Substitutions in a minibinder against a Gemmatimonas DUF1566 protein

A tryptophan on an exposed strand is the most distinctive residue of the site considered here, on a DUF1566 domain-containing protein from Gemmatimonas. Its partner is a 68-residue minibinder, varied by a script that applies each set of substitutions to the best design so far, called the working design. Every structure and outcome below is a prediction, and none rests on a binding measurement.

Target sequence: MSAIERVSQLRNTGVTTCTVVDLPSPGRGTSVVDQVVQGHGFRGIASEWIEVSAADAHAIVTTLLHRDLAYGTKLMSLAAASDLATPMFDAVPEPHTYFTNGDWTMNPSGNGEATLHGWNPISDATFDSGVVCLGDGRAAVFWIQDED

Starting binder: MDYDDDADDLELDLEDMTVTARDRDGRVVTLRVKKFKEVDGAIRLITEDNAVFERRDGKITLLARRRR

Backbone model:
Amino acid sequence: MSAIERVSQLRNTGVTTCTVVDLPSPGRGTSVVDQVVQGHGFRGIASEWIEVSAADAHAIVTTLLHRDLAYGTKLMSLAAASDLATPMFDAVPEPHTYFTNGDWTMNPSGNGEATLHGWNPISDATFDSGVVCLGDGRAAVFWIQDED
Amino acid sequence: MDYDDDADDLELDLEDMTVTARDRDGRVVTLRVKKFKEVDGAIRLITEDNAVFERRDGKITLLARRRR
């Protein structure tokens, strides 16, 4: 079982999307990100996508696996979340570019967590955030939809 | 909504299910809480407009809000 399939089973609250898809068109910009998420039934947010570093993408994924978005309830240990996050984008050929819908800051403690301050939703869920990774010919989508 | 997101002027009333703030003109803004939950020694509050507040050690702060 791939790491991506394991993630969907292990984060057992809300709805977790964790997929790898072929890119629908050439390019690496926010219009391609929109097309990728629209192919999953989400909505695009055009210029509101925020490009983040690989380290920031890792922290975002780790945080979203570790605690739910609504209440911050622990879902798994931080170490387990980090271990799932590390291989998450390995099936996407490099170079990688990462995008999120959220205003995330990296926690000053340096523990590998991030804090969400705001987001532009791509679904009808009460809370949703994640990472889209674009690479050579493929993209990955890791997305969390949590309810109150 | 134009209110202070981290200050003494945020007040919680759990009987009325509201968070009350004052803007810089002293005008009262009332947000309706739809749900709350105690997590890790704090109260996490979600408003009808999907802002997230936390009350910890007597202080109420805005943690996050939906932009659209």
């Amino acid at each position: 079982m791939s790491a991506i399939e394991r993630v969907s089973q292990l984060r057992n609250t809300g709805v977790t999307t964790c997929t790898v898809v072929d890119l629908p068109s050439p390019g690496r910009g926010t219009s391609v990100v929109d097309q990728v998420v629209q192919g999953h039934g989400f909505r695009g947010i055009a210029s509101e996508w925020i490009e983040v570093s690989a380290a920031d993408a890792h922290a975002i994924v780790t945080t979203l696996l570790h605690r739910d978005l609504a209440y911050g309830t622990k879902l798994m240990s931080l170490a387990a979340a980090s271990d799932l996050a590390t291989p998450m984008f390995d099936a996407v050929p490099e170079p990688h570019t990462y995008f999120t819908n959220g205003d995330w800051t990296m926690n000053p403690s340096g523990n590998g967590e991030a804090t969400l301050h705001g987001w532009n939703p791509i679904s009808d869920a009460t809370f949703d955030s994640g990472v889209v990774c674009l690479g050579d010919g493929r993209a990955a989508v890791f997305w969390i939809q949590d309810e109150d | 909504m134009d209110y202070d997101d981290d200050a003494d002027d945020l007040e919680l009333d759990l009987e009325d299910m509201t968070v009350t703030a004052r803007d810089r003109d002293g005008r009262v803004v009332t947000l309706r809480v739809k749900k709350f939950k105690e997590v890790d020694g704090a109260i996490r509050l979600i408003t009808e407009d999907n802002a997230v507040f936390e009350r910890r050690d007597g202080k109420i702060t805005l943690l996050a809000r939906r932009r659209r």

The tryptophan is target Trp119. At the outset, the binder's seventh strand and the loop after it form backbone hydrogen bonds with this residue and with target His117. Binder strands 4 to 6 lie against target Ala70, Tyr71, Thr126, Phe127 and the terminal Asp148. Substitutions always refer to the binder.

The first variant is K37L+R44K+L63I. Binder Lys37 and Arg44 both rest on target Tyr71, Arg44 also hydrogen-bonds to the Ala70 backbone, and Leu63 grazes Leu116 and His117. The modelled interface deteriorates. The binder can no longer be placed reliably, so no new contacts can be read and no one substitution blamed.

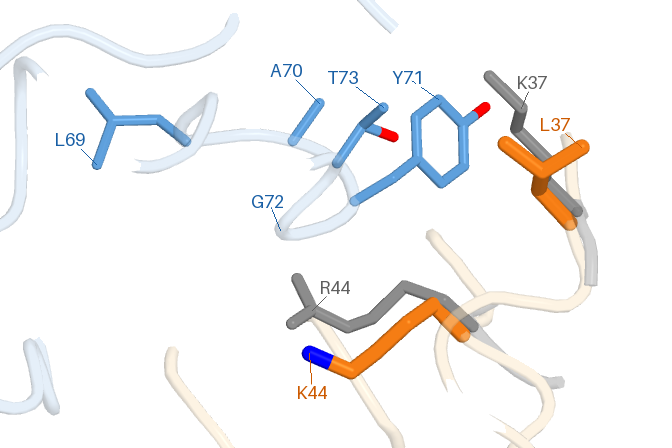
R44K and K37L near target Ala70 and Tyr71, with old side chains gray, new ones orange and target residues blue. Here and below, any dashes link polar atoms that lie close in one sampled model; some don't hold up in repeat predictions, and the text doesn't count them.

R65F alters a strand 7 arginine whose backbone pairs with target His117 and Trp119. The modelled interface is essentially unchanged, and the starting design stays. The pairing survives, as expected of main-chain bonds. Binder Arg66 gains hydrogen bonds to the target backbone while Arg44 loses its own.

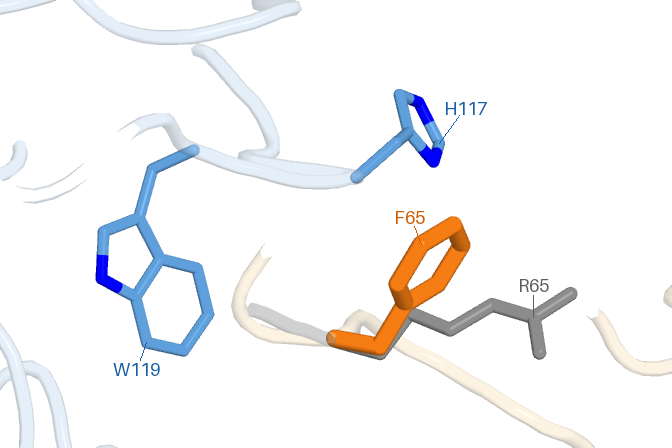
R65F beside target His117 and Trp119.

N50I replaces a strand 6 asparagine that touches only target Thr126. The modelled interface improves greatly, and this becomes the working design. Ile50 reaches Trp119 and Phe127 as well as Thr126. A branched hydrocarbon probably suits these aromatic neighbours better than an amide, which is costly to shield from water.

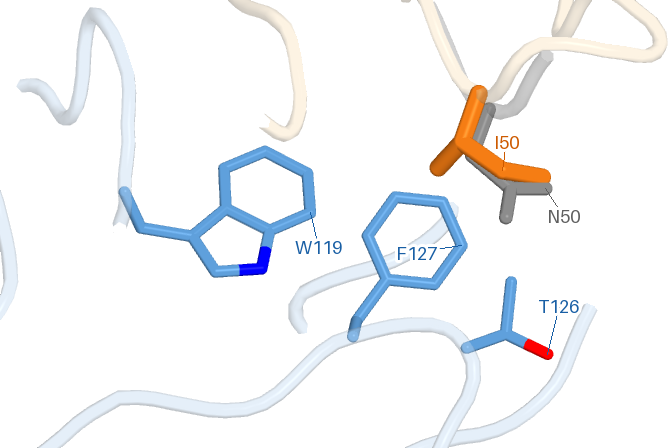
N50I with target Trp119, Thr126 and Phe127.

In L10I+R44I+R65F, binder Leu10 lies in a loop without lasting target contact, Arg44 on strand 5 now only leans on Tyr71, and Arg65 supplies the backbone pairing. The modelled interface improves, and all three are carried forward. Ile44 still covers Tyr71, Phe65 keeps the pairing, Ile10 makes no contact, and Arg66 gains a bond to the target Ala125 backbone. A nonpolar neighbour may suit the tyrosine ring, but the credit cannot be divided.

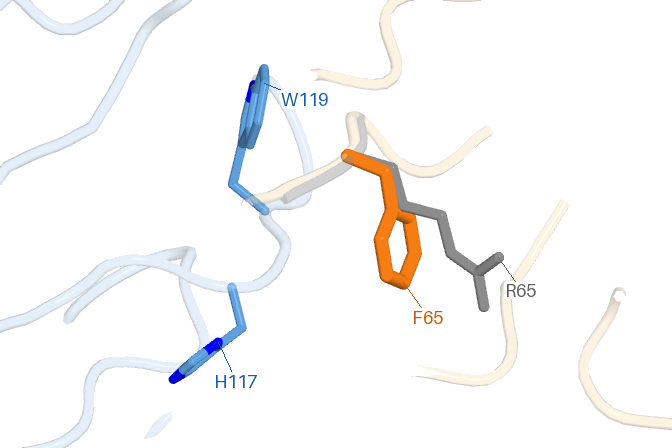
R65F, one of this variant's substitutions, beside target His117 and Trp119.

A7I+K34R changes a loop alanine with no steady contact and a strand 4 lysine that forms a salt bridge with target Asp148. Again the modelled interface improves, and both join the working design. Arg34 retains the bridge, Ile7 stays clear of the target, and Phe65 now lies against Gly118. Arginine's broad guanidinium group may hold a carboxylate better, though its effect is not isolated.

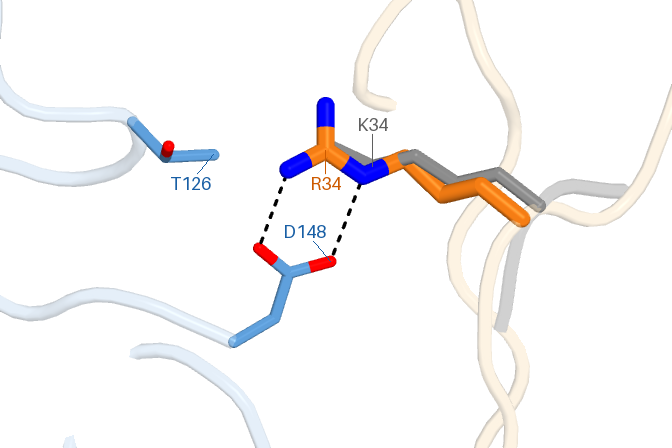
K34R near target Thr126 and Asp148.

K37S+F65M+R67K involves binder Lys37 on target Tyr71, Phe65 against His117 and Gly118, and the loop residue Arg67, which bridges to Asp103, bonds to the Gly118 and Trp119 backbone, and packs along Gly118 to Asn120. The modelled interface deteriorates, so the set is discarded. Ser37 still touches Tyr71 and Lys67 keeps the salt bridge, but neither Met65 nor Lys67 contacts Gly118, and packing by position 65 on His117 is gone. Thinner coverage of this strand is a plausible cause.

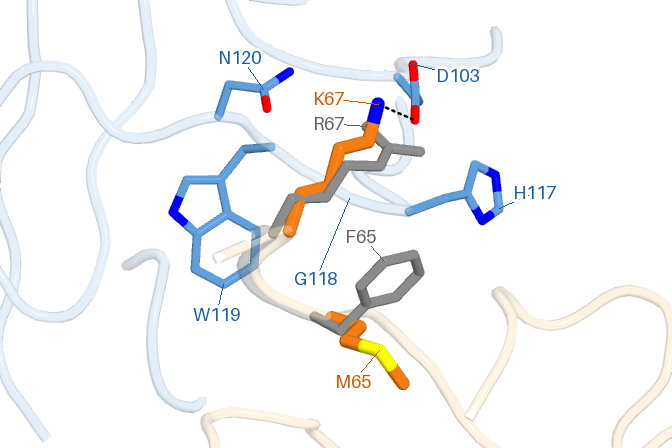
R67K and F65M with target Asp103 and the stretch from His117 to Asn120.

I44V trims a methyl group from the binder residue resting on target Tyr71. The modelled interface holds level, and Ile44 stays. Valine reaches the ring too, suggesting that the extra carbon adds little.

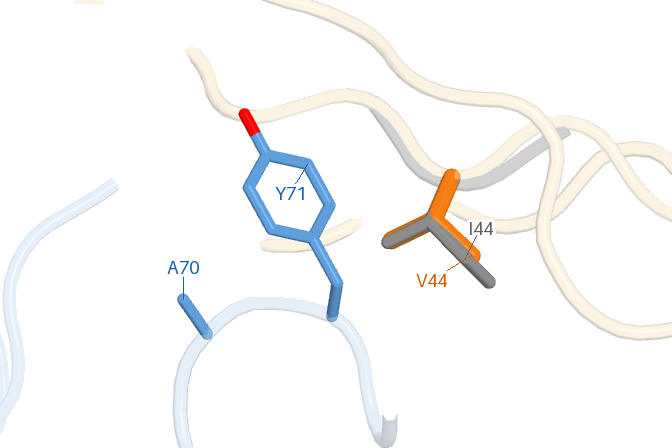
I44V beside target Ala70 and Tyr71.

I46L+L62N+F65T alters Ile46 on strand 5, which nestles among target Ala70, Tyr71, Phe127 and Asp148, together with the non-contacting Leu62 and the Phe65 ring on His117 and Gly118. A severe deterioration of the modelled interface follows. No dependable binding arrangement emerges. Leucine's different branching may fit poorly, but the lost ring or a polar residue at 62 could also be responsible.

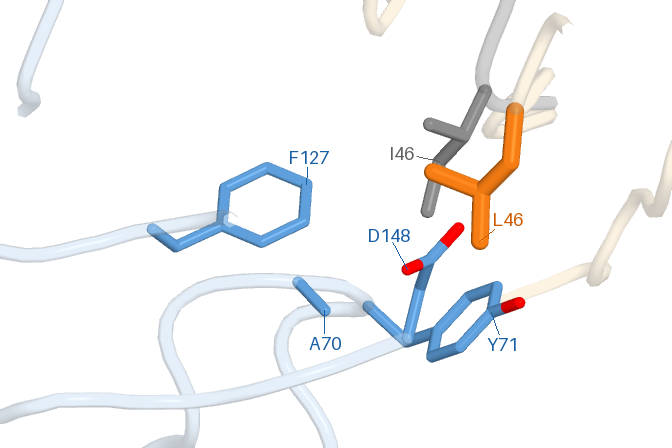
I46L laid onto the earlier design's pose, among target Ala70, Tyr71, Phe127 and Asp148.

R34K+F65R restores two starting residues, replacing the arginine paired with target Asp148 and the ring over His117 and Gly118. The modelled interface deteriorates. Lys34 maintains the salt bridge and Arg65 the backbone bonds, but the ring's packing disappears, as does the hydrogen bond from binder Arg67 to Gly118. Either reversion could contribute.

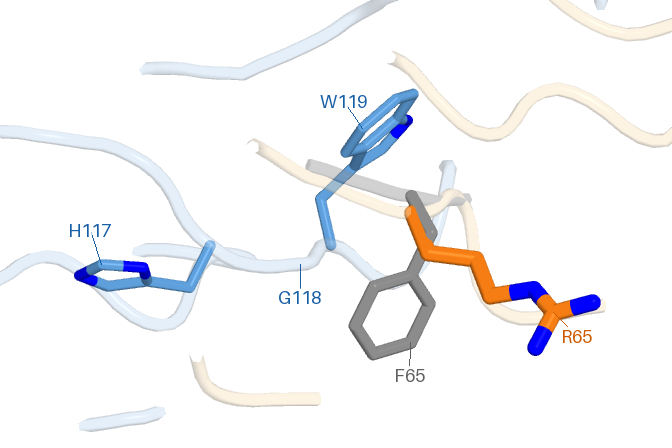
F65R with target His117, Gly118 and Trp119.

F65Y adds a hydroxyl to the ring lying on target His117 and Gly118. This leaves the modelled interface much as it was, and Phe65 is retained. Tyrosine makes the same contacts, so the shared ring appears to be what counts.

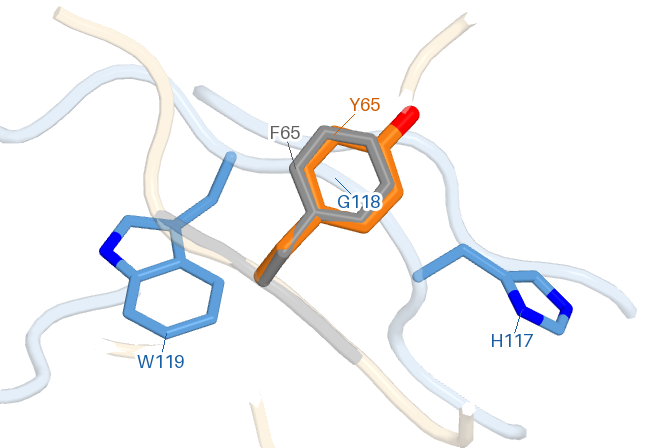
F65Y against target His117, Gly118 and Trp119.

F36L exchanges a strand 4 phenylalanine that merely brushes target Tyr71. The modelled interface does not appreciably change, and the substitution is not adopted. Leucine's contact is equally marginal, consistent with a peripheral position.

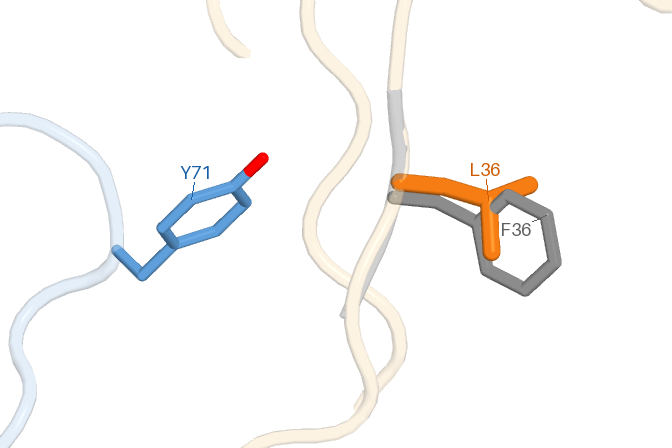
F36L near target Tyr71.

R34N+F65R again replaces the salt-bridge partner of target Asp148 and the ring on His117 and Gly118. Here the modelled interface deteriorates sharply. Asn34 makes no lasting contact, Arg65 keeps only its backbone pairing, and binder Arg66 and Arg67 lose bonds to Thr126 and Gly118, respectively. This variant differs from the less damaging R34K+F65R only at position 34, which points to the value of a long, positive side chain there.

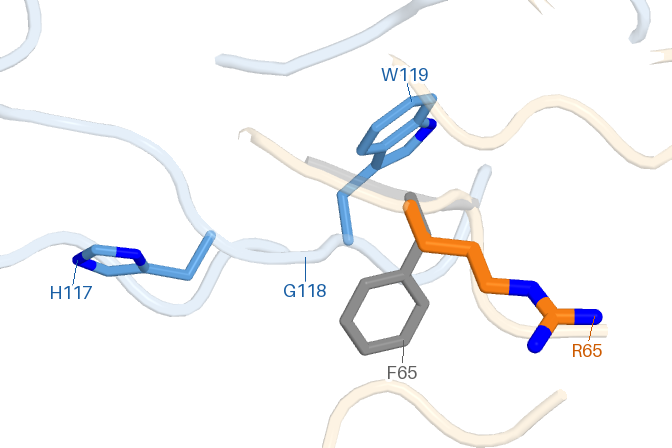
F65R, made together with R34N, beside target His117, Gly118 and Trp119.

R66K changes a strand 7 arginine that lies on target Trp119 and Pro121 and hydrogen-bonds to the backbone of Ala125 and Thr126. The modelled interface is about as good as before, and Arg66 remains. Lysine reproduces these contacts, presumably because it also offers an aliphatic stem with a hydrogen-bond donor at its tip.

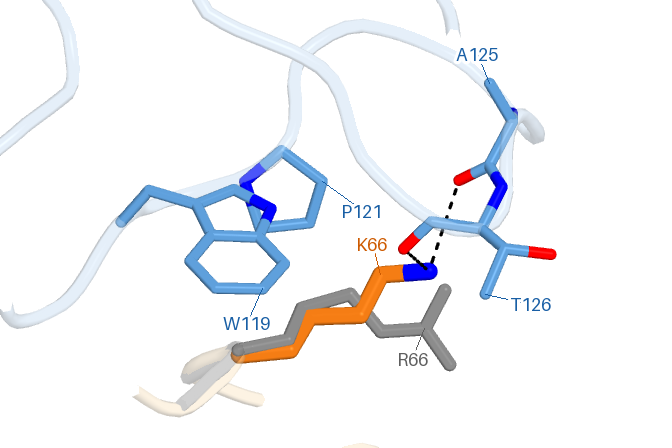
R66K among target Trp119, Pro121, Ala125 and Thr126.

L62F+F65Q pairs a strand 7 leucine lacking steady contact with the phenylalanine covering target His117 and Gly118. The modelled interface deteriorates. Phe62 only skims His117, Gln65 keeps the backbone bonds without the packing, and Arg67 loses its bond to Gly118. A ring at 62 apparently cannot stand in for one at 65.

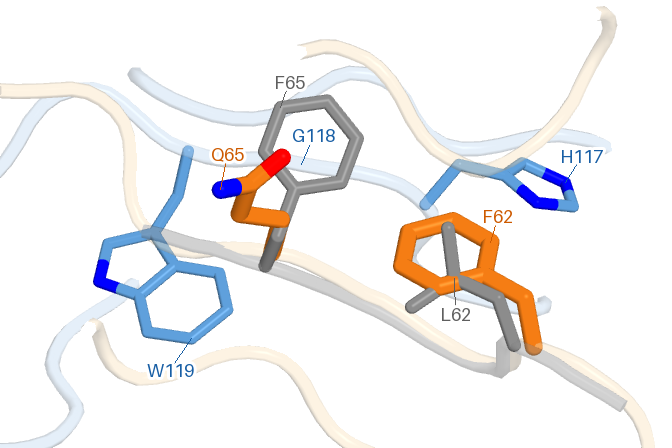
F65Q and L62F near target His117, Gly118 and Trp119.

L63I alters the binder leucine at the fringe of target Leu116 and His117. No real change appears in the modelled interface, and Leu63 stays. Isoleucine grazes the same residues, which suggests that the first variant's loss owed more to K37L, R44K or the combination.

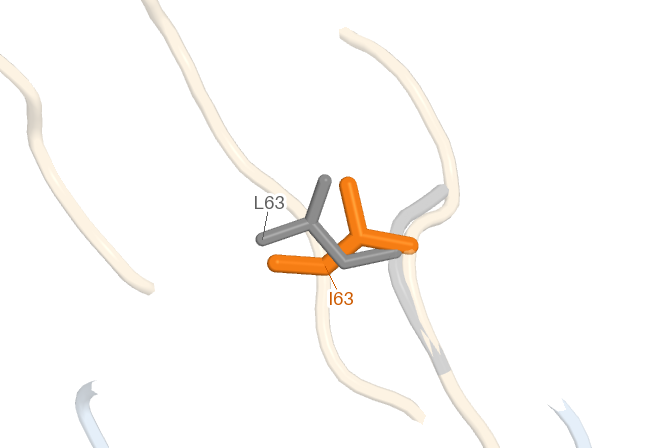
L63I, with no target residue close enough to be drawn.

I46Y+F65S replaces the isoleucine amid target Ala70, Tyr71, Phe127 and Asp148, and the ring on His117 and Gly118. The modelled interface deteriorates heavily. The predicted placement becomes too uncertain to yield contacts. Tyrosine may be too bulky for position 46, although the simultaneous change at 65 prevents a firm attribution.

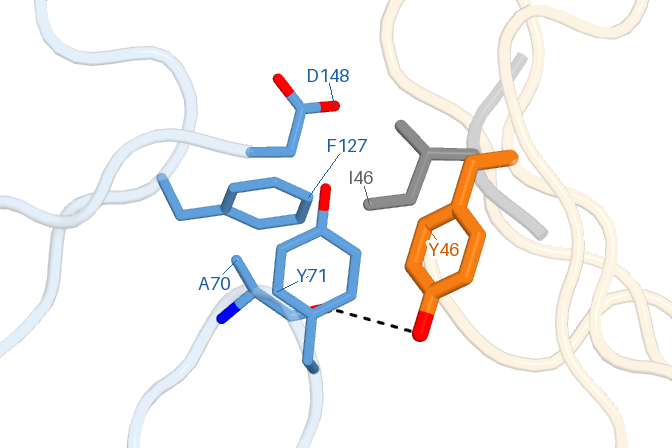
I46Y with target Ala70, Tyr71, Phe127 and Asp148.

F65L puts an aliphatic side chain in place of the ring over target His117 and Gly118. The modelled interface deteriorates. Leucine preserves the backbone pairing but not the packing, and Arg67 again loses its bond to Gly118. Hydrophobicity alone seems insufficient, perhaps because a flat ring lies best over a glycine. That advantage appears to depend on context, since R65F was neutral in the starting design.

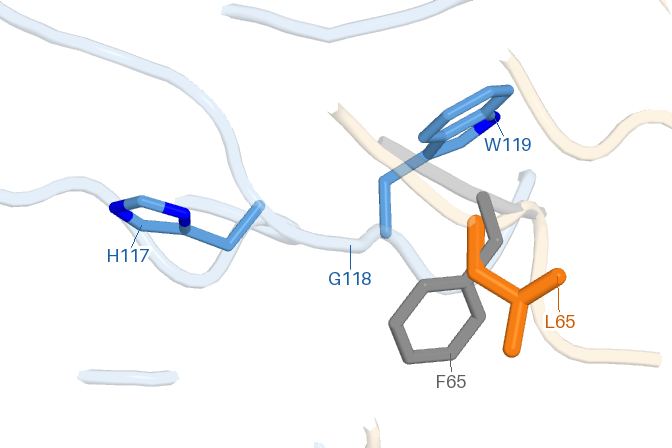
F65L beside target His117, Gly118 and Trp119.

The best design overall is therefore the one reached with A7I+K34R. It carries A7I+L10I+K34R+R44I+N50I+R65F, and its confidently modelled interface is much improved over the start.

Final binder: MDYDDDIDDIELDLEDMTVTARDRDGRVVTLRVRKFKEVDGAIILITEDIAVFERRDGKITLLAFRRR

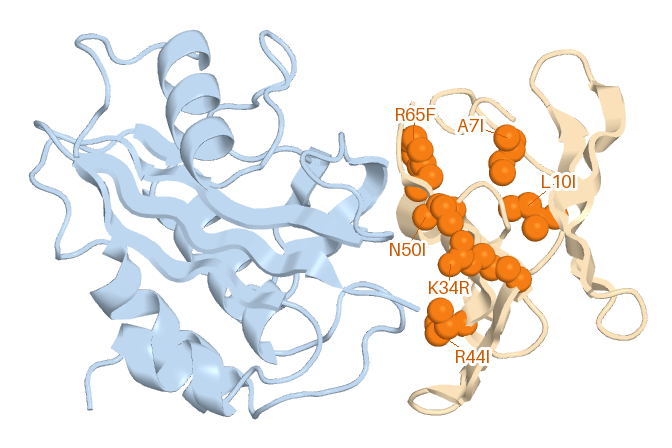
The final complex, with the target pale blue, the binder pale orange and side chains that differ from the start as orange spheres.

For this target, the predictions favor a binder strand paired with His117 and Trp119 and supported by nonpolar packing. The clearest gain comes from isoleucine at binder position 50, against Trp119, Thr126 and Phe127. Position 65 is best filled by phenylalanine or tyrosine over His117 and Gly118, and position 34 by a positive residue, possibly arginine in preference to lysine, facing Asp148. Isoleucine or valine serves at 44 beside Tyr71, and arginine or lysine at 66. Ile46 and Arg67 are worth keeping for their many contacts, although neither was changed alone, while positions 36 and 63 tolerate conservative changes. The changes to avoid are removing the ring at 65, placing a short neutral residue at 34 and, less certainly, reshaping the side chain at 46.